# Substitutions in an antibody Fv directed at a bacterial Aha1-like domain

The target was a bacterial protein containing an Activator of Hsp90 ATPase homologue 1/2-like C-terminal domain. The site spanned a helix, several strands and neighbouring loops. Nothing was measured experimentally, and all structures and outcomes were computed predictions.

Target sequence: MLLDLEVSSSLEINASKEKVWKGLTDPDIIKDYLYGTNTVTDWKVGSEILFQGEWEGKQYRDKGVILEIIPNELISYSYWSGFSGIEDKPENYSTVTYKIEPVGDDRTKFTWVQKGFASEQNYEHSNSGMEEFLKSIKAVIEK

Starting Fv: VH: QVQLVQSGAEVKKPGSSVKVSCKASGGTYPSSFAHWVRQAPGQGLEWIGRINLNSGTTNYNQKFKGRATITADKSTSTAYMELSSLRSEDTAVYYCARDFTFMFRVSLYWGQGTLVTVSS VL: QIQLTQSPSSLSASVGDRVTITCSASSSISNIYWYQQKPGKAPKAWIYYTKVLFSGVPSRFSGSGSGTDYTLTISSLQPEDFATYYCQQDDSFPYTFGGGTKVEIK

Co-folded model of the target and the binder:
């Protein structure tokens, strides 16, 4: 059972919406800001999305399903990790949403929204680091 | 990979203050909080407080409010805890702990501890 | 503030034994953390979010529980498991620890 909690953070990226979209969907670029995570999906609604890698000697395989795709505007997927402390069941999947909004000449507002947390502790840990995480995404995409 | 190195042991007189430092090196994940915890000789663990390393917001155990001050310097990756109006019962090993989070993966690292002895 | 009561305060067991340590909270909490501490050393992070092992923790350790009642279990005690184990809540301020359970080999 997930708590009805939401983490939302936004920033502006000095890039076109198309460049931001590529940075959010190209597995090679994602790997740079997701600390070596291999992202496996075809980006089609209903398809699986996998986040795979190794963290401190321990392999992980987080997963979900693509819920919505609007090219250059929106990505939404369900998400579960064994590190959340809750069972792999459909009702235990959070929702992650990327929002992409052009705001000027080669400037794009990027928003990360994540809803549904297994505990207050899951939420607090995710929320406290989100701004720093988005800055790392920005830095990678602007290269 | 993350290492937390604390400042050395201190001997203090009652009524004085102590400031303990905790420097982090080697981390690549977004950091969240630095915590301070103490352990009196032969006793359990007692949480003093924390600082949000991104916002600077602090939370204290009310037992120490007014005496404990937790700060951080992002440029040196160093957290500090200052405890004022020291008493003999403040004699303890003072630990810093820092958490790092990545997609629900929590890493939690402890410093080696700093013995603070309060005696007349 | 939420008090955590660990039981037993100490125990002696043989290598290979199943060991269970309990942690009871004075009010309902969402999760518990566990720490292992050996004499003269800093605590080590052991379990977070009630049942998720930190990196490097042997699979013979497990955590469970909900509400007010939480457990740490060692399925087959090993000589290196001599330590004091502490539970901790971070559900509300101040964060609090249990009094510890000292595990000794018989």
């Amino acid at each position: 059972m997930l708590l009805d909690l939401e983490v939302s953070s936004s920033l502006e990226i000095n890039a076109s919406k198309e460049k931001v979209w590529k940075g959010l969907t190209d597995p090679d670029i994602i790997k740079d800001y997701l600390y070596g995570t291999n992202t496996v999906t075809d980006w089609k609604v209903g398809s699986e999305i996998l986040f795979q890698g190794e963290w401190e000697g321990k392999q992980y395989r987080d997963k979900g399903v693509i819920l919505e795709i609007i090219p250059n505007e929106l990505i939404s997927y369900s998400y579960w990790s064994g590190f959340s402390g809750i069972e792999d069941k459909p009702e235990n999947y959070s929702t992650v949403t990327y929002k992409i909004e052009p705001v000027g000449d080669d400037r794009t507002k990027f928003t990360w929204v994540q809803k549904g947390f297994a505990s207050e502790q899951n939420y607090e840990h995710s929320n406290s680091g989100m701004e720093e995480f988005l800055k790392s995404i920005k830095a990678v995409i602007e290269k | 990979q993350v290492q937390l190195v604390q400042s050395g042991a201190e001997v203090k007189k009652p009524g004085s203050s102590v400031k303990v430092s905790c420097k982090a090196s080697g981390g690549t994940y977004p950091s969240s909080f630095a915590h301070w915890v103490r352990q009196a000789p032969g006793q359990g663990l007692e949480w003093i407080g924390r600082i949000n390393l991104n916002s600077g917001t602090t939370n204290y155990n009310q037992k120490f409010k007014g005496r404990a001050t937790i700060t951080a310097d992002k440029s040196t990756s160093t957290a500090y805890m200052e405890l004022s109006s020291l008493r003999s019962e403040d004699t303890a090993v003072y630990y810093c702990a820092r958490d790092f989070t990545f997609m629900f993966r929590v890493s939690l690292y402890w410093g080696q501890g700093t013995l603070v002895t309060v005696s007349s | 503030q939420i008090q955590l009561t660990q039981s037993p305060s100490s125990l002696s067991a043989s290598v290979g034994d199943r060991v269970t340590i309990t942690c009871s909270a004075s009010s309902s909490i969402s999760n518990i953390y566990w720490y292992q501490q050996k004499p003269g050393k800093a605590p080590k992070a052991w379990i977070y979010y009630t049942k998720v092992l930190f990196s490097g923790v042997p699979s013979r350790f497990s955590g469970s529980g909900s509400g007010t009642d939480y457990t740490l279990t060692i399925s087959s005690l090993q000589p290196e498991d001599f330590a004091t184990y502490y539970c901790q809540q971070d559900d509300s301020f101040p964060y609090t620890f249990g009094g510890g359970t000292k595990v000794e080999i018989k």

The prefixes H: and L: mark the antibody's heavy and light chains, each numbered sequentially, and unprefixed residues belong to the target. Each step was compared with its parent sequence, the best design up to that point.

## 1. H:P30T

H:P30 in CDR-H1, which rested against Y35 and F133, was replaced by threonine. Computed binding was essentially unchanged, and proline was kept. Threonine only grazed Y35, G129, E132 and F133, suggesting that the proline's packing contributed little.

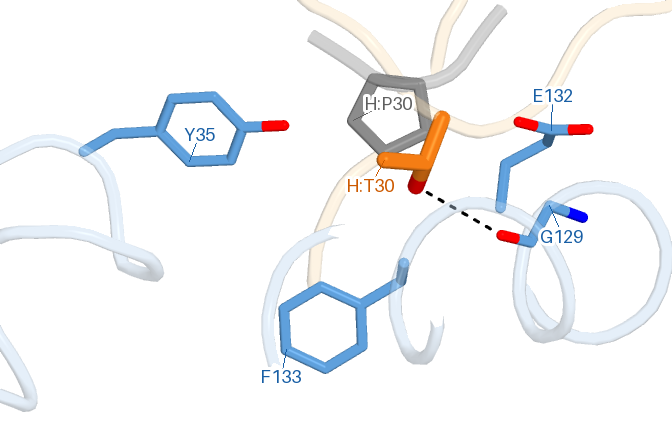
H:P30T beside Y35, G129, E132 and F133, with the old side chain in gray, the new one in orange and target residues in blue. The close-ups each come from a single predicted structure, whose polar contacts are dashed; the text goes by what most predictions agree on, which may be fewer bonds.

## 2. H:Y29V

Valine replaced H:Y29, a CDR-H1 residue lying against Y35 and W55. Predicted affinity held level, so the parent sequence stood. Valine made no stable target contact, but H:F100 now met both aromatic residues and may have compensated.

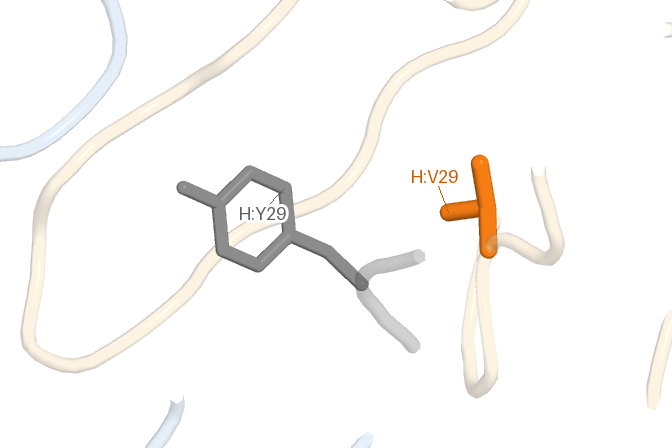
H:Y29V, with the old binder overlaid on the new pose and no target residue near enough to draw.

## 3. L:Y49I

In CDR-L2, L:Y49 contacted S84, Q121 and N122 and hydrogen-bonded to H125. The isoleucine variant was a comparable predicted binder and was not retained. Isoleucine hardly reached the target, while new hydrogen bonds from H:S32 and H:D99 to H125 possibly offset the loss.

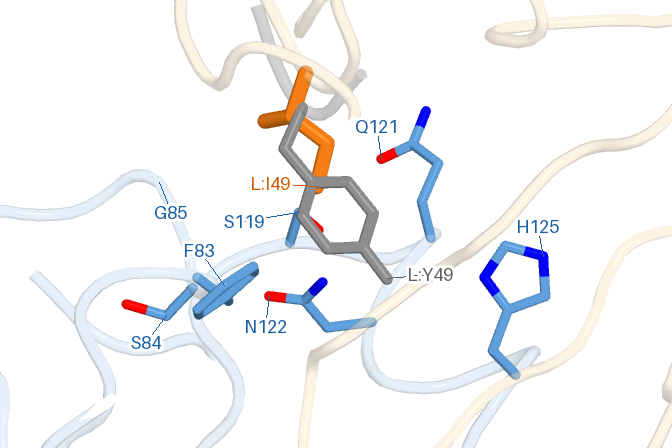
L:Y49I among target residues including S84, Q121, N122 and H125.

## 4. H:R50K

Lysine was substituted for H:R50 in CDR-H2, the salt-bridge partner of E124. No appreciable change in affinity was predicted, and arginine stayed. Lysine formed the same bridge, so either positive side chain appeared adequate.

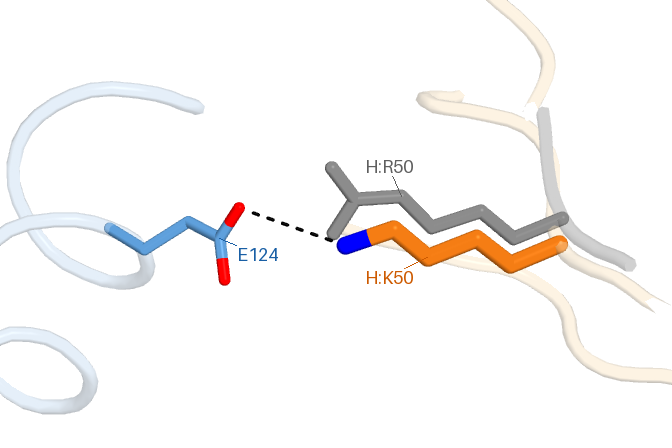
H:R50K opposite E124.

## 5. H:F104D

H:F104 in CDR-H3, nestled among Y79, F83, S84, F117 and N122, was changed to aspartate. Computed binding went up, and the variant became the parent sequence. Aspartate kept contact with F83 and S84 and hydrogen-bonded to N122. Despite its aromatic residues, this patch seemed to prefer a small hydrogen-bond acceptor to a ring.

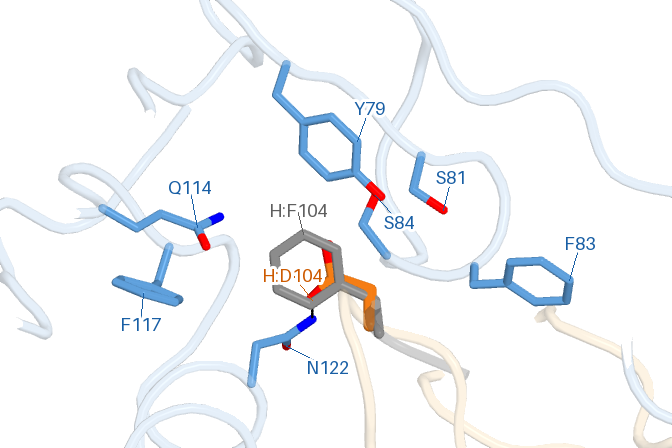
H:F104D with surrounding residues including Y79, F83, S84, F117 and N122.

## 6. L:K51Q

Glutamine replaced L:K51 of CDR-L2, which touched G85 and formed a salt bridge with E87. Predicted affinity was similar, and lysine was kept. Glutamine hydrogen-bonded to the G85 backbone, plausibly balancing the lost charge pair.

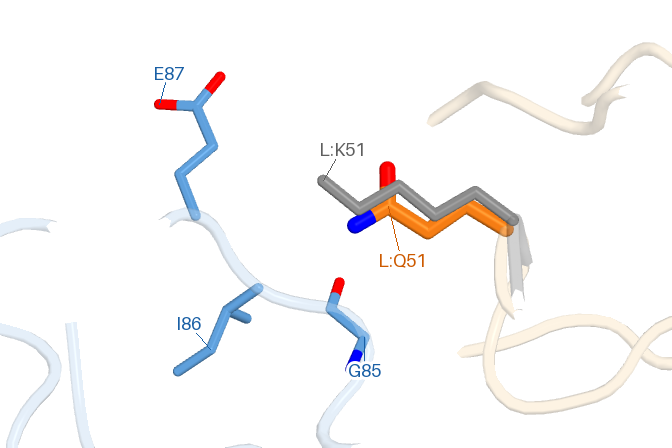
L:K51Q alongside G85, I86 and E87.

## 7. H:S32Y

H:S32 in CDR-H1, hydrogen-bonded to S128, was exchanged for tyrosine. The result was a poorer predicted binder and was set aside. Tyrosine lay against G129 without the S128 bond, and a backbone hydrogen bond between L:D90 and Q121 also disappeared. The bulky ring may have disturbed the fit along the helix.

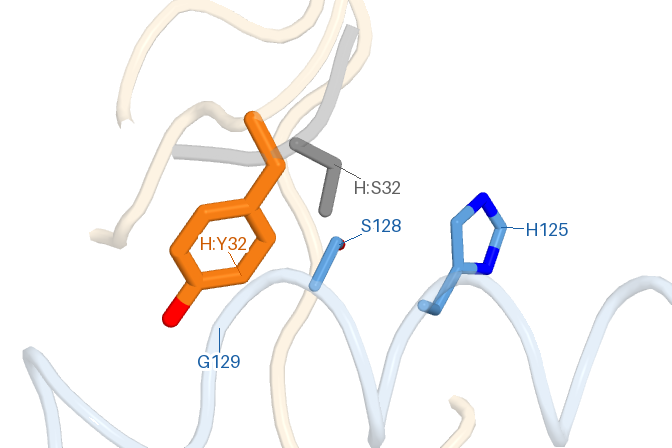
H:S32Y near H125, S128 and G129.

## 8. H:R105T

Threonine replaced H:R105 in CDR-H3, which lay against W55, Y60 and F83 and formed a salt bridge with D62. Computed binding went down sharply, and arginine was retained. The variant could not be placed reliably on the target, leaving its contacts uncertain. A short, neutral side chain probably could neither span the aromatic rings nor reach D62.

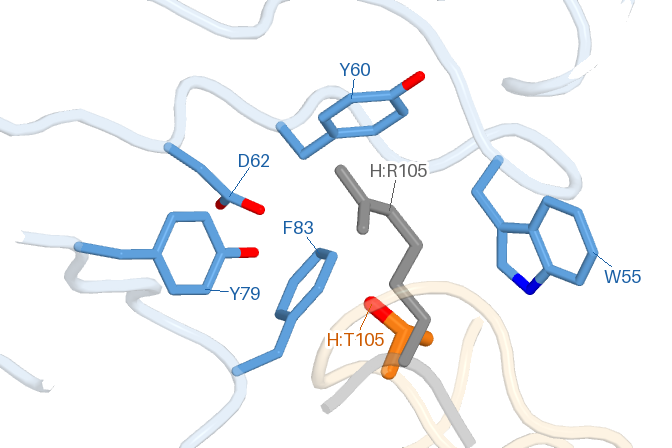
H:R105T with W55, Y60, D62, Y79 and F83.

## 9. H:D104W

H:D104, which touched F83 and S84 and bonded to N122, was changed to tryptophan. The substitution was expected to reduce affinity and was dropped. Tryptophan spread across Y79, S81, F83, S84, F117, A118 and N122 but lacked the hydrogen bond. As with phenylalanine, broad aromatic contact apparently counted for less than a compact polar fit.

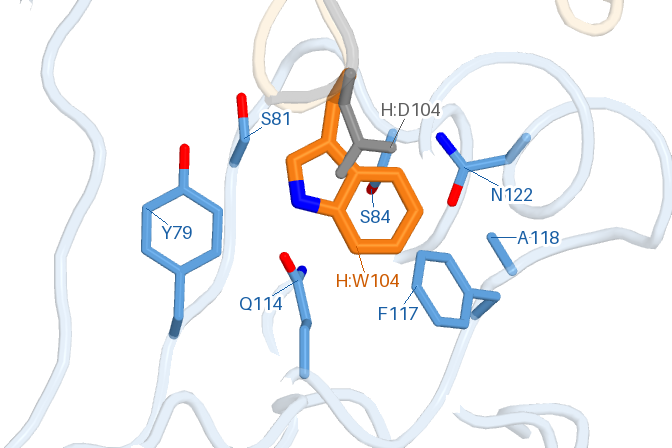
H:D104W amid residues including Y79, S81, S84, F117, A118 and N122.

## 10. H:R105N

Asparagine took the place of H:R105, the partner of D62, W55, Y60 and F83. Computed binding fell, leaving the parent sequence in place. Asparagine still touched W55 and F83 but lost Y60 and the salt bridge, and the neighbouring bond from H:D104 to N122 was also absent. Reduced reach and loss of charge were the likely causes.

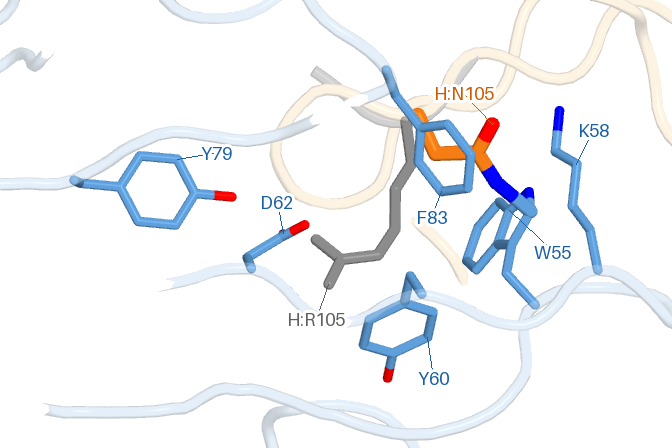
H:R105N with W55, K58, Y60, D62, Y79 and F83.

## 11. H:T101F

H:T101 in CDR-H3, which leaned on H125, was replaced by phenylalanine. This gave a better predicted binder, which became the parent sequence. The ring covered both H125 and S126, while H:D99 gained a hydrogen bond to H125 and H:M103 gained contacts with L34 and F51. A larger hydrophobic group probably seated the loop more snugly.

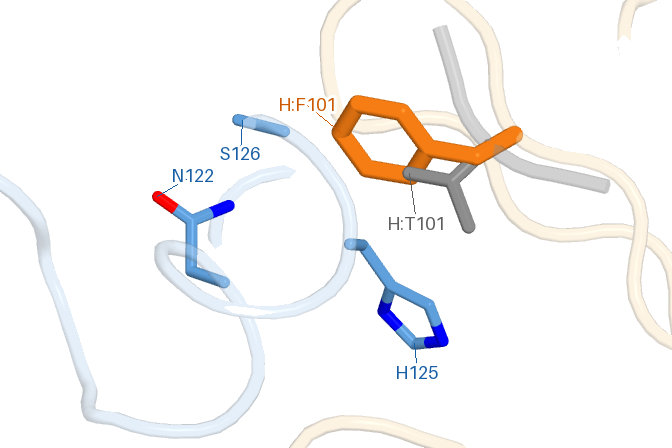
H:T101F next to N122, H125 and S126.

## 12. H:D99N

Asparagine replaced H:D99, the CDR-H3 residue now bonded to H125. Computed binding scarcely moved, and aspartate stayed. Asparagine touched H125 without bonding to it, and L:Y49 also lost its bond there. A new bond from H:S32 to the histidine may have helped compensate.

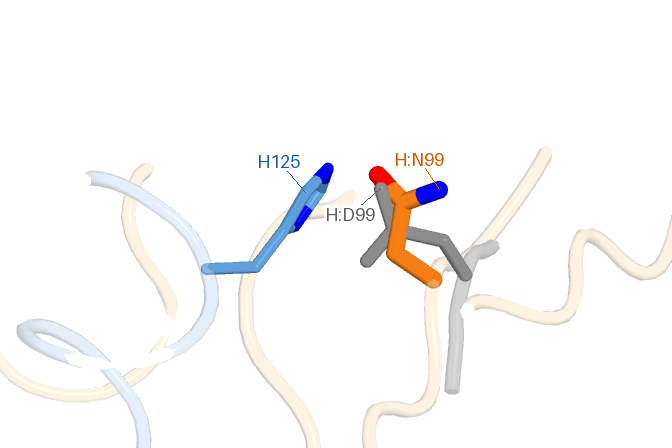
H:D99N beside H125.

## 13. H:N52D and L:N31S

Two substitutions were made together. H:N52 in CDR-H2, which only brushed S128, became aspartate, and L:N31 in CDR-L1, hydrogen-bonded to S119, became serine. The pair was expected to enhance affinity greatly, and both were carried forward.

H:D52 and nearby H:N54 each gained a hydrogen bond to S128. L:S31 made only faint contact with S119, but L:S30 now rested against that residue and bonded to the E120 backbone. A salt bridge between H:K74 and E132 was lost. Better hydrogen bonding along the helix could explain the gain, although neither substitution was tested alone.

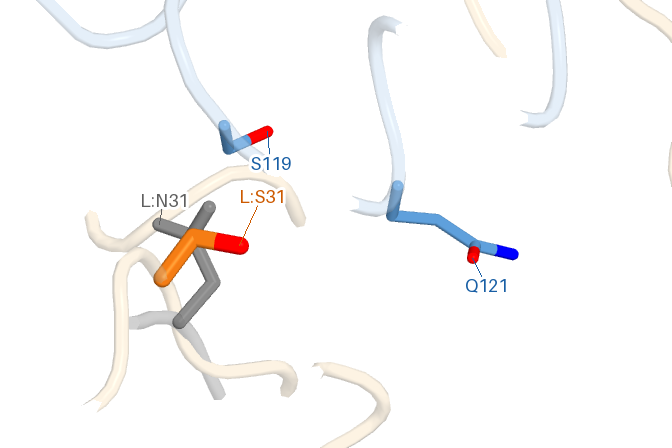
L:N31S near S119 and Q121.

## 14. H:R105W

H:R105, still paired with D62 amid W55, Y60 and F83, was changed to tryptophan. The variant was a much poorer predicted binder and was discarded. Tryptophan kept the aromatic contacts, added Y35 and hydrogen-bonded to D62, but the antibody shifted and lost contacts with S126 and S128. A rigid, neutral ring apparently could not stand in for a flexible, charged side chain.

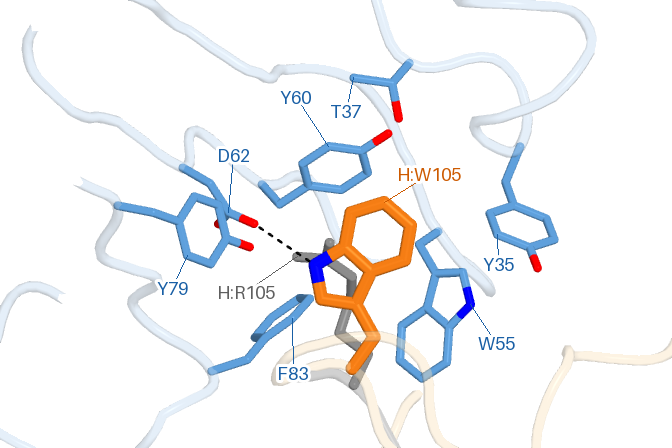
H:R105W among residues including Y35, W55, Y60, D62 and F83.

## 15. L:S30Y

Tyrosine replaced L:S30 in CDR-L1, which touched S119 and bonded to the E120 backbone. Computed binding went down, so serine was kept. Tyrosine contacted S119 and target residue L3, but the backbone bond vanished, as did the contact between L:D91 and E120. Its hydroxyl probably sat too far out to take over from serine's.

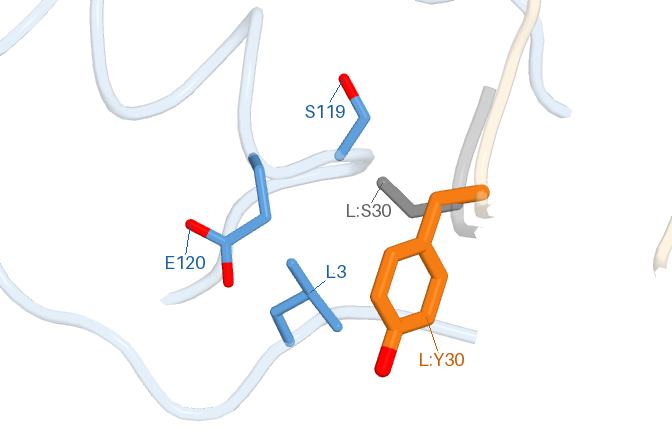
L:S30Y with target residues L3, S119 and E120.

## 16. H:S32T

H:S32, which in this parent sequence only skimmed H125 and S128, was changed to threonine. Predicted affinity remained about the same, and the substitution was not adopted. Threonine made fuller contact with both residues, suggesting room for an extra methyl group but little benefit from it.

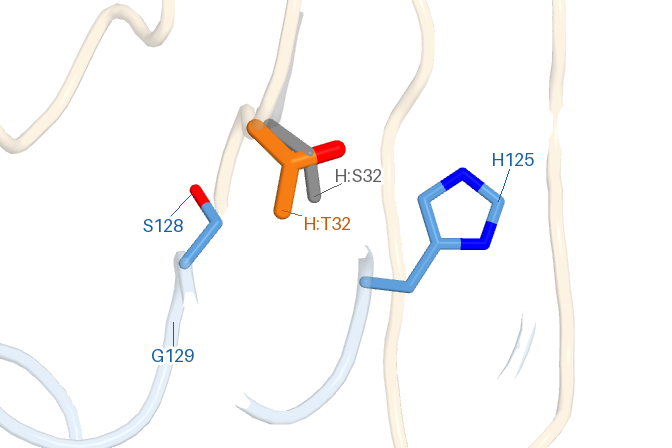
H:S32T beside H125, S128 and G129.

## 17. L:S30I

Isoleucine was substituted for L:S30, the partner of S119 and the E120 backbone. This was expected to reduce affinity, and the parent sequence stood. Like tyrosine, isoleucine met target residues L3 and S119 without the hydrogen bond, and other light-chain contacts with E120 and Q121 were lost. Both results pointed to a preference for a small polar residue.

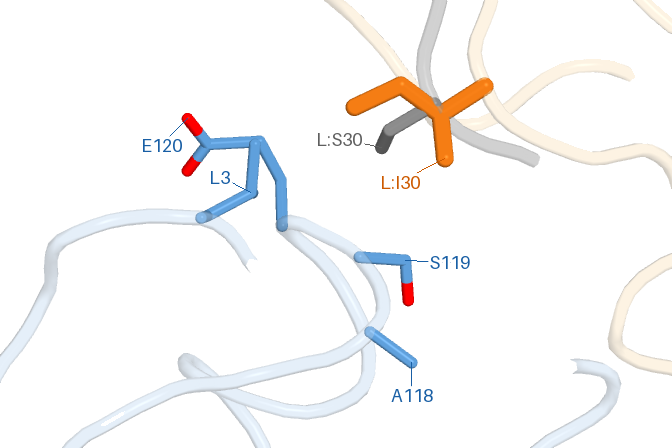
L:S30I with target residues L3, A118, S119 and E120.

## Final design and target preferences

The best design came from step 13 and carried H:N52D, H:T101F, H:F104D and L:N31S. It was a far better predicted binder than the starting Fv, with a confidently modelled interface.

Final Fv: VH: QVQLVQSGAEVKKPGSSVKVSCKASGGTYPSSFAHWVRQAPGQGLEWIGRIDLNSGTTNYNQKFKGRATITADKSTSTAYMELSSLRSEDTAVYYCARDFFFMDRVSLYWGQGTLVTVSS VL: QIQLTQSPSSLSASVGDRVTITCSASSSISSIYWYQQKPGKAPKAWIYYTKVLFSGVPSRFSGSGSGTDYTLTISSLQPEDFATYYCQQDDSFPYTFGGGTKVEIK

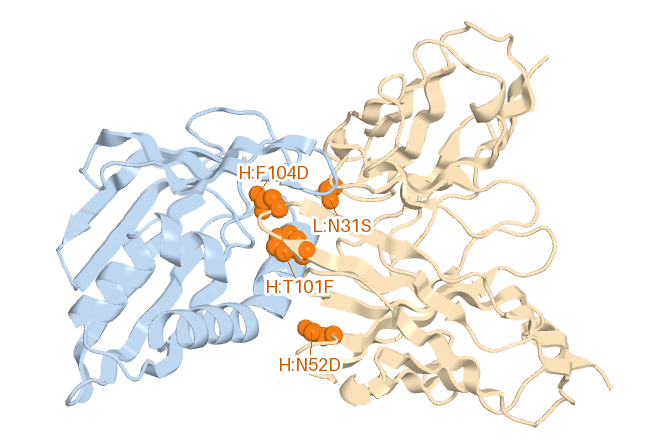
The final complex, with the target in pale blue, the binder in pale orange and side chains that differ from the start as orange spheres.

The predictions favored an interface centred on CDR-H3. Arginine at H:105, long enough to cross W55, Y60 and F83 and charged to pair with D62, outperformed every replacement tried. H:104 favored a compact hydrogen-bond acceptor facing N122, and H:101 an aromatic ring against H125 and S126. Around this core, the predictions favored small polar groups along the helix: serine at L:30 for the E120 backbone, and aspartate at H:52 for S128, the latter tested only together with serine at L:31.

The substitutions tried at H:29, H:30, H:50, H:99, L:49 and L:51 were tolerated, as was threonine at H:32. The predictions argued against neutral residues at H:105, aromatic rings at H:104 or H:32, and bulky side chains at L:30. At these positions, added bulk did not make up for a lost salt bridge or hydrogen bond.